Substitutions in a minibinder against dUTP diphosphatase

The target is dUTP diphosphatase from Lactobacillaceae.

Target sequence: MERHFEPIAGYTGPMPQRATAYSAGYDIAAAGTVVIKPGKIVLIPTGIKAKLGPYEYLELVSRSSLPRKRHLVMPNSIGIIDSDYHPHEIMGQFWNIGQVPAVINAGDRIMQGIFRSYLLTDDDTATGARSGGFGSTGGN

Starting binder sequence: GKTLEEVIEELSALMAITLEILRKIAAEDAPDEGYSPKEEEERYQNRAKALKKYIRELLEEWIAANQ

Predicted starting complex, target first:
């Protein structure tokens, strides 16, 4: 089973690491400095991509300090990175619910990724291939 | 509508409040992240620079809309 993070071309910032031996998540940093206007939702590039095994996903959750200290929340609750998302760059989706601009530096740890496995229903029928990047899973 | 003086006053207040928040964040982050005092100041100054650019852009947008 091959499971790892890779930098996108040209990225030289920090790679995801766990903070301690018992941490569930890998810390994921912003690739660049960004100012998030009050009330706006942005996609923050991370400079990394992830390789996953089958029936695995990478669960993206914000760091606990972001909503309290910076008034930044993930509007999608969590990010779900499917195994076939590779080789697309992982993006952090954040909403500034505060009244002032939020400023994120390059290298700020904005979220953590937890490798998870998942189960299927016994009548599952999905067979299609991924056709695009962030937010794409095929048409209706 | 607002005068230029009123907009400058509002943007100056926004910048002052936000810089205070950025300074507090830098101080709280330093022990949690293990930053040296030099690293903390550099990170604060980078955020302050980005904020000043954002405030300048807001003023420029207002001027263009109210010329």
């Amino acid at each position: 089973m091959e499971r790892h993070f890779e930098p996108i071309a040209g990225y030289t910032g920090p790679m995801p690491q766990r903070a301690t031996a018992y941490s569930a998540g890998y810390d994921i940093a912003a690739a660049g400095t960004v100012v998030i206007k009050p009330g706006k939702i942005v996609l923050i590039p991370t400079g990394i991509k992830a390789k996953l095994g089958p029936y695995e996903y990478l669960e993206l959750v914000s760091r606990s300090s972001l909503p309290r200290k910076r008034h930044l929340v993930m509007p999608n609750s969590i990010g779900i990175i499917d195994s076939d998302y590779h080789p697309h760059e992982i993006m952090g989706q954040f909403w500034n619910i505060g009244q002032v601009p939020a400023v994120i530096n390059a290298g700020d740890r904005i979220m953590q990724g937890i490798f998870r496995s998942y189960l299927l229903t016994d009548d599952d029928t999905a067979t299609g291939a991924r056709s695009g990047g962030f937010g794409s899973t095929g048409g209706n | 509508g607002k005068t230029l003086e009123e907009v400058i006053e509002e943007l100056s207040a926004l910048m002052a409040i936000t810089l205070e928040i950025l300074r507090k964040i830098a101080a709280e982050d330093a022990p949690d992240e293990g930053y040296s005092p030099k690293e903390e100041e550099e990170r604060y100054q980078n955020r302050a620079k980005a904020l000043k650019k954002y405030i300048r852009e807001l003023l420029e947008e207002w001027i263009a809309a109210n010329q």

Every structure and every change in binding described here is a computer prediction, with no laboratory measurement behind it.

The first step makes N46Y in helix 2 of the binder, and the variant ranks lower than the starting design. Asn46 only grazes the target's Asn105, yet with tyrosine in its place the binder has no reliable predicted position on the target. The ring may be too bulky for this spot. The starting design remains the parent, meaning the best design so far and the one on which the next step builds.

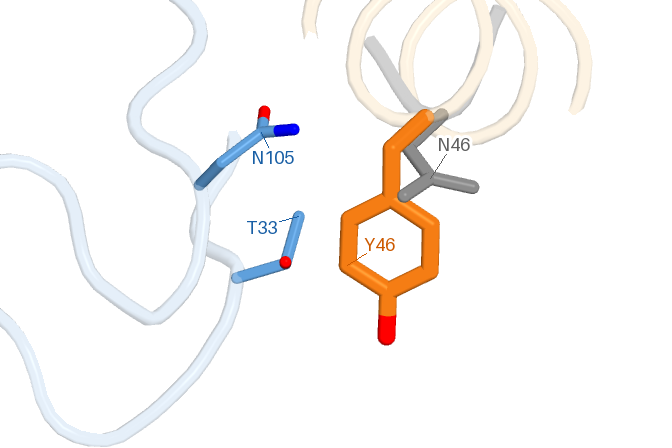
N46Y is shown with the old side chain in gray, the new one in orange, and target residues Thr33 and Asn105 in blue. In every panel, a dashed line is a polar contact in that particular model; only those that persist from model to model count as bonds in the text.

L51M, also in helix 2, brings a predicted loss. Leu51 rests against the target's Pro101, whereas the methionine variant cannot be placed with confidence. Both side chains are hydrophobic, so the difference may lie in shape, with branched leucine fitting the proline ring better than a flexible, unbranched chain.

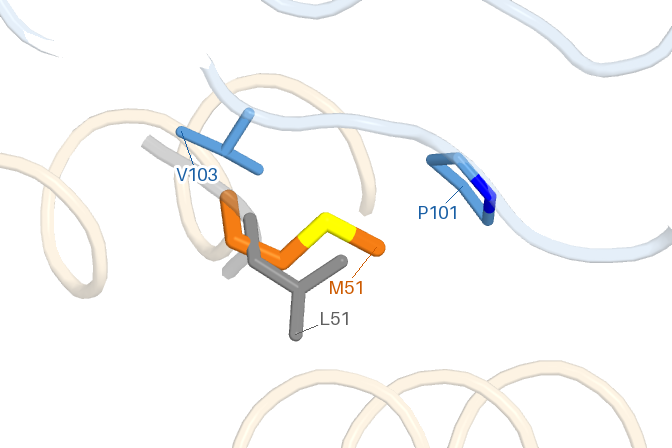
L51M is shown beside target residues Pro101 and Val103.

The next step, L14F+I25M+E28V+D29E, alters helix 1 and ranks lower. In the parent, Leu14 lies against the target's Val100 and Pro101, and Ile25 against its Arg70. The binder's Glu28 skims target Lys69, while Asp29 forms salt bridges with that lysine and Arg70. The variant yields no trustworthy complex, and the loss cannot be assigned to any one substitution.

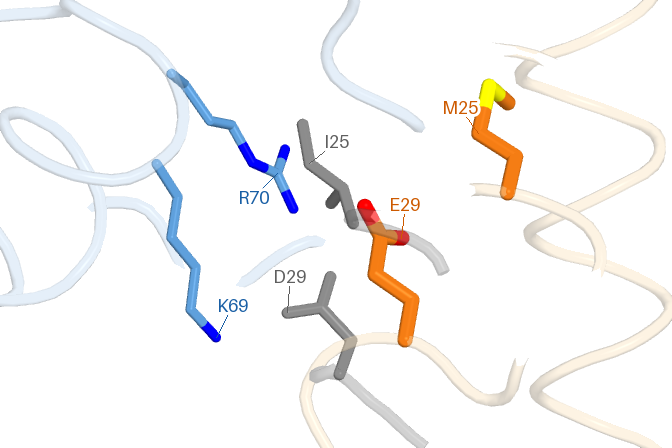
D29E and I25M are overlaid on the parent's pose near target residues Lys69 and Arg70.

R43T produces a large predicted loss. Arg43, in helix 2, lies against the target's Asn105, makes a backbone hydrogen bond to it, and forms a salt bridge with target Asp108. With threonine, the binding mode becomes uncertain. A short, neutral side chain cannot replace the charge pair, and threonine's branching near the backbone may also be unfavorable in a helix.

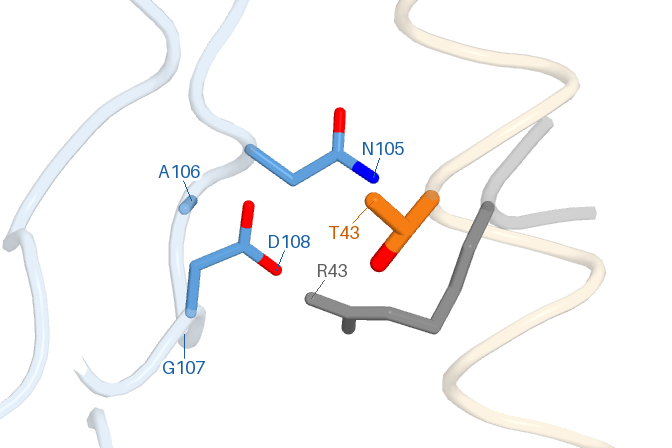
R43T is shown with the target segment from Asn105 to Asp108.

With I25L, the design ranks far lower. Ile25 in helix 1 leans on the target's Arg70, and its isomer leucine leaves the binder without a convincing placement. Side-chain shape may matter here, but the contacts do not explain why so modest a change costs so much.

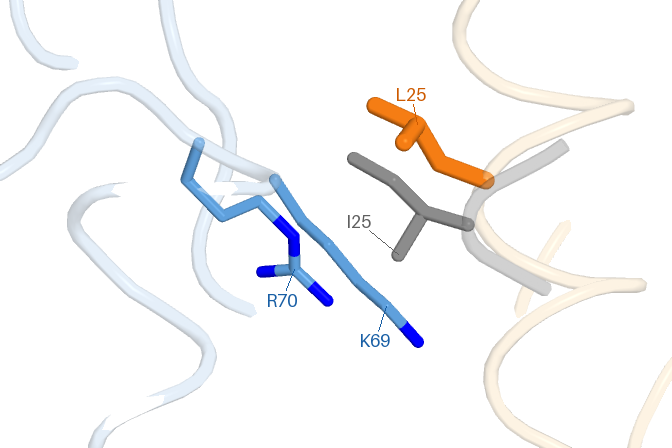
I25L is shown next to target residues Lys69 and Arg70.

S12E+E33D+K38E+R47A gives a predicted loss, so the starting design is still the parent. The binder's Ser12 and Lys38 make no consistent contact, but its Glu33 pairs with target Arg63 and Arg109. Binder Arg47 touches the target's Val103 and Asn105 and pairs with Asp108, while sitting near the similarly charged Arg70. No dependable complex emerges for the variant. The shorter aspartate might struggle to reach the arginines, although this step cannot separate the substitutions.

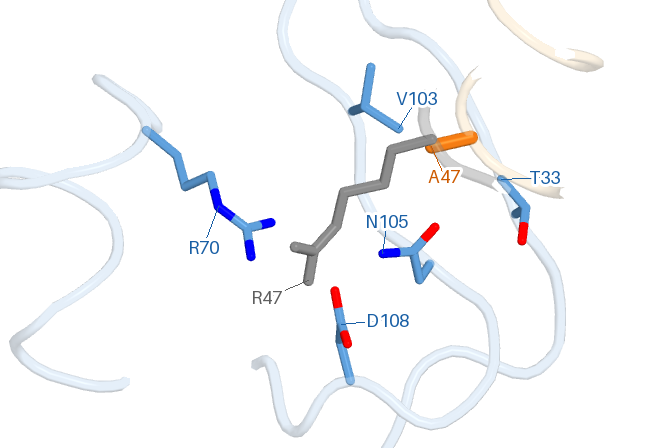
R47A is shown among target residues Thr33, Arg70, Val103, Asn105 and Asp108.

I25Q ranks higher and becomes the new parent. Gln25 keeps isoleucine's contact with the target's Arg70 and adds a hydrogen bond to the backbone of target Lys69. Nearby in helix 1, Ile21 now settles against the target's Val100. Glutamine plausibly helps because its carbon stem can lie along the arginine while its amide reaches a polar partner.

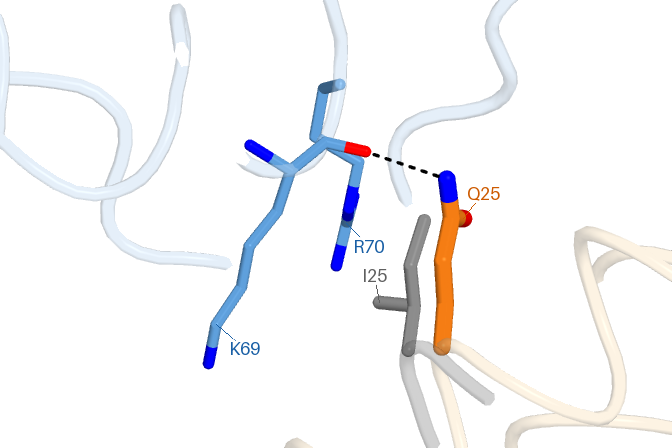
I25Q is shown with target residues Lys69 and Arg70.

On this parent, L14N+T18R+D32E+R47A causes a large predicted loss. Before the change, Leu14 covers the target's Val100 and Pro101, with binder Thr18 at the edge of that patch. Asp32 pairs with target Lys69, and Arg47 lies on target Val103 and Asn105, close to Arg70. Afterward, the binder's position is unresolved. Putting polar and charged groups against a hydrophobic patch is a possible cause, though it is not tested alone.

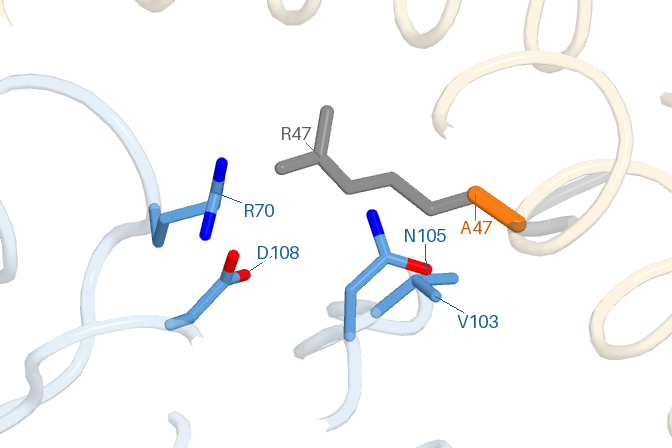
R47A is shown facing target residues Arg70, Val103, Asn105 and Asp108.

A13G+Q25Y+Q45E+R47A ranks below the parent. Binder positions 13 and 45 have no lasting target contact before or after, although glycine can destabilize a helix. Tyr25 touches the target's Lys69 but gives up glutamine's hydrogen bond and its contact with Arg70, while Ala47 retains only target Val103. Elsewhere, the binder's Ile21 leaves target Val100, and its Asp29 and Asp32 lose their salt bridges to Arg70 and Lys69, respectively. A looser fit along helix 1 may account for the result.

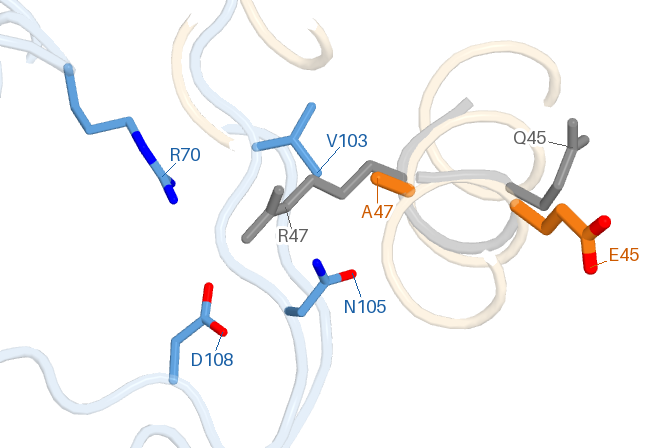
R47A and Q45E are shown with target residues Arg70, Val103, Asn105 and Asp108.

For T18I+L51P+Y54F+L58I, the predicted loss is large. The parent's Leu51 and Tyr54 both meet target Pro101, and the tyrosine also lies against the target's Val35 and Lys37. The binder's Thr18 and Leu58 make only glancing contacts. The variant has no credible docked arrangement. Proline is a natural suspect because it interrupts a helix's backbone hydrogen bonds, but the other substitutions may contribute.

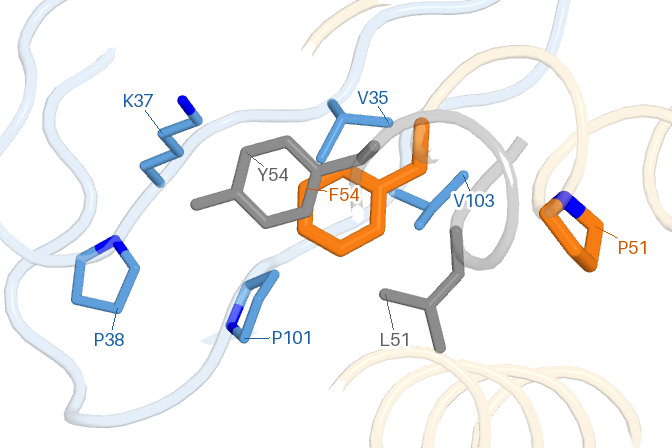
Y54F and L51P are shown near target residues Val35, Lys37, Pro38, Pro101 and Val103.

Q25Y on its own ranks lower, and the parent keeps glutamine. Here tyrosine preserves both the hydrogen bond to the backbone of target Lys69 and the contact with Arg70, and the binder's Arg47 even adds a hydrogen bond to target Asn105. The contacts do not account for this loss.

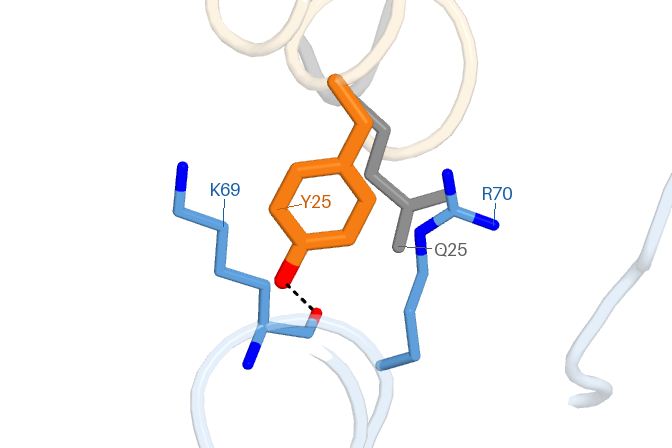
Q25Y is shown beside target residues Lys69 and Arg70.

R47A on its own delivers a large predicted gain and is carried forward. Arg47 in helix 2 touches the target's Val103 and Asn105, but holds its positive charge near target Arg70. Alanine keeps only the Val103 contact, and the binder's Ile21 also comes away from target Val100. Relief from charge repulsion and crowding probably outweighs the lost packing. This same substitution is present in three combinations that rank lower, which shows how companions can mask a useful change.

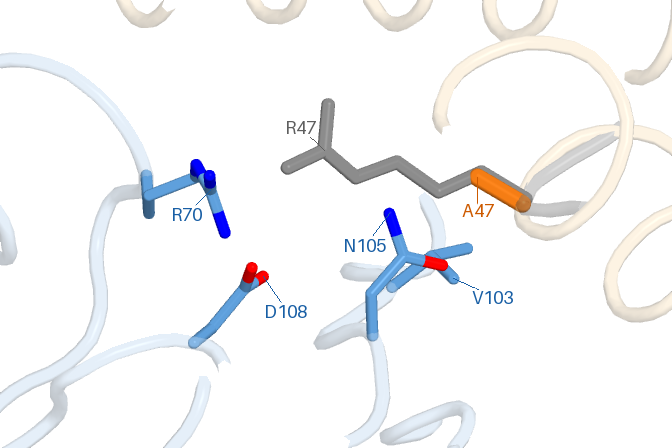
R47A is shown with target residues Arg70, Val103, Asn105 and Asp108.

M15E+Q25I+P31E+S36T ranks higher, and all four substitutions pass into the parent. Restoring Ile25 removes the hydrogen bond to the target's backbone, but the side chain now lies against both Lys69 and Arg70. Binder positions 15 and 31 in helix 1 and 36 in the loop make no persistent target contact in either design. The added negative charge may complement this basic region of the target, and replacing proline may steady the helix. No substitution is isolated, so the step does not show that isoleucine now beats glutamine.

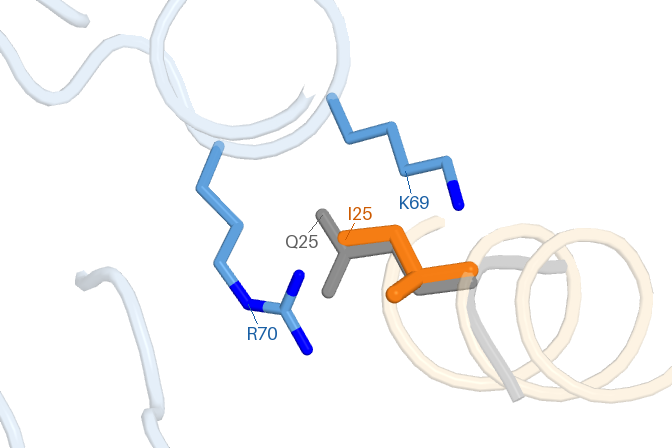
Q25I is shown alongside target residues Lys69 and Arg70.

R43L results in a predicted loss. Leucine keeps the backbone hydrogen bond to the target's Asn105 and rests against that residue, and the binder's Ala47 gains a backbone hydrogen bond to it too. The substitution removes a positive charge near target Arg70, but also the salt bridge to Asp108. Taken with R43T, this suggests that the salt bridge is worth the nearby repulsion.

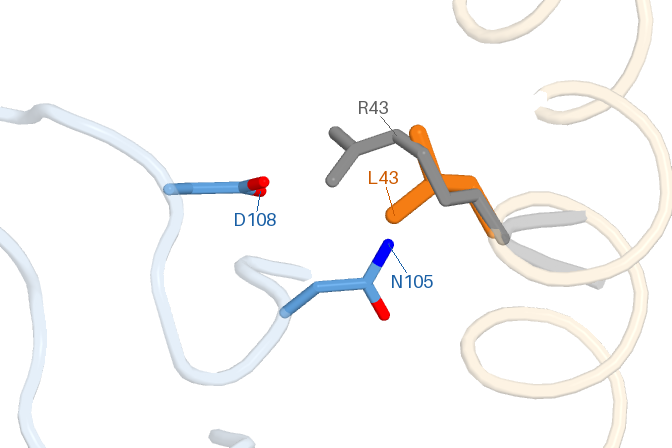
R43L is shown with target residues Asn105 and Asp108.

L14F ranks far lower than the parent. Phenylalanine meets the target's Val100 and Pro101 just as leucine does, and the binder's Asp32 picks up a salt bridge with target Arg68. These contacts offer no clear reason for the drop, although the larger, rigid ring may fit the patch less well.

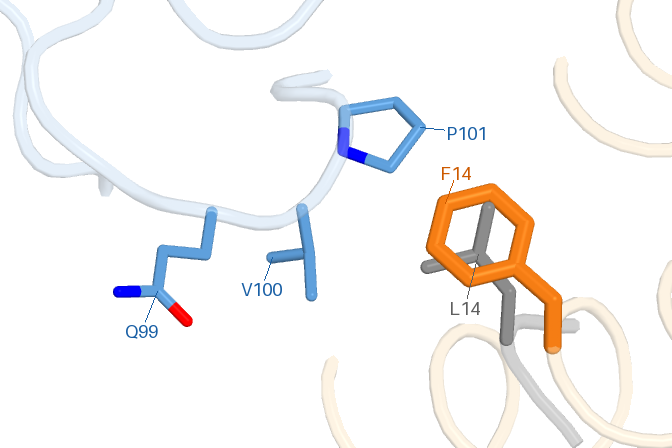
L14F is shown against target residues Gln99, Val100 and Pro101.

D29R reverses a charge in helix 1 and brings a large predicted loss. Asp29 pairs with the target's Lys69 and Arg70. Arginine finds a partner in target Asp108, but sits close to the positive Arg70 and Arg109. The binder's Ile25 and Asp32 both lose hold of Lys69, and its Glu33 parts from target Arg63, although binder Glu28 gains a salt bridge to Lys69. Repulsion within this basic patch likely disrupts the surrounding network.

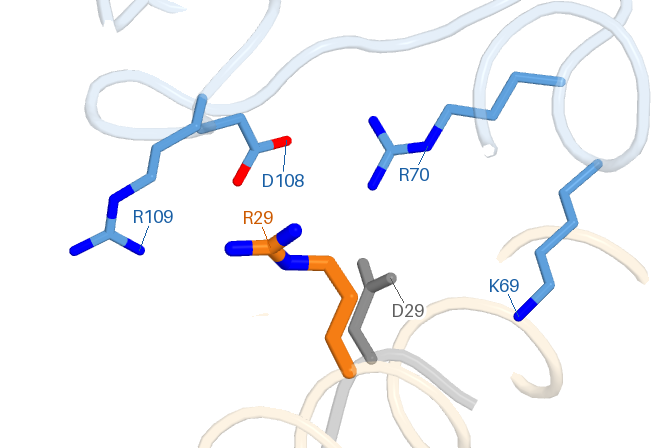
D29R is shown among target residues Lys69, Arg70, Asp108 and Arg109.

A47Q ranks lower, so alanine stays. Glutamine keeps the contact with the target's Val103 and extends to Asn105, much as arginine does. Because glutamine is neutral, charge repulsion alone seems insufficient to explain the preference for alanine, and small size probably matters as well.

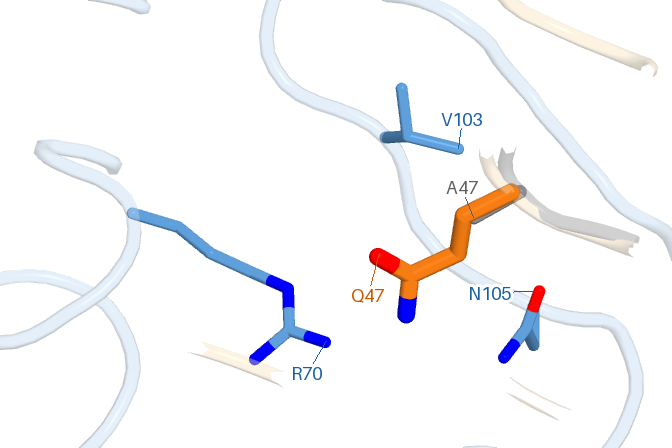
A47Q is shown near target residues Arg70, Val103 and Asn105.

The best design overall carries M15E+P31E+S36T+R47A, with position 25 back at its original isoleucine. It ranks far higher than the starting design, and its interface is predicted with confidence.

Final binder sequence: GKTLEEVIEELSALEAITLEILRKIAAEDAEDEGYTPKEEEERYQNAAKALKKYIRELLEEWIAANQ

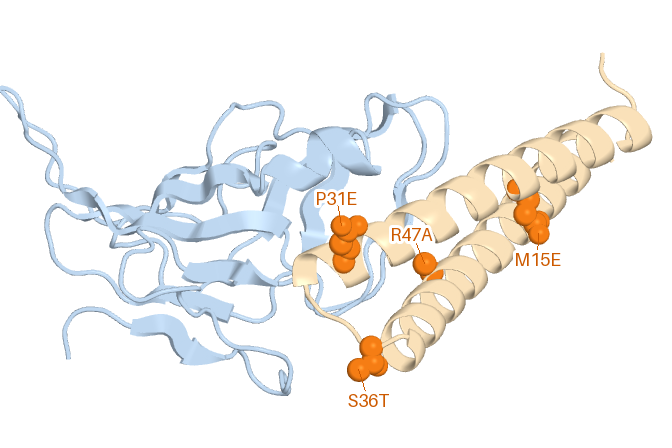
The whole final complex is shown with the target in pale blue, the binder in pale orange, and the side chains that differ from the start as orange spheres.

Against this target, the predictions favor a binder that presents acidic side chains to the basic patch. In helix 1 of the final model, Glu28 pairs with target Arg68, Asp29 with target Lys69 and Arg70, Asp32 with target Lys69, and Glu33 with target Arg63 and Arg109. Binder position 25 lies against the same patch and accommodates isoleucine or glutamine. In helix 2, arginine is favored at position 43, where it reaches target Asp108, and asparagine at 46, where it hydrogen bonds to target Thr33 and Asn105.

Beside these polar contacts, the predictions favor closely fitted hydrophobic side chains. The binder's Leu14, Ile21 and Leu51 cover the patch formed by the target's Val100 and Pro101, its Leu22 and small Ala47 meet target Val103, and its Tyr54 spans target Val35, Lys37 and Pro101. The single substitutions argue against arginine at 29, a long side chain at 47, aromatic rings at 14, 25 or 46, and giving up Arg43. Even conservative swaps such as I25L and L51M carry a predicted cost.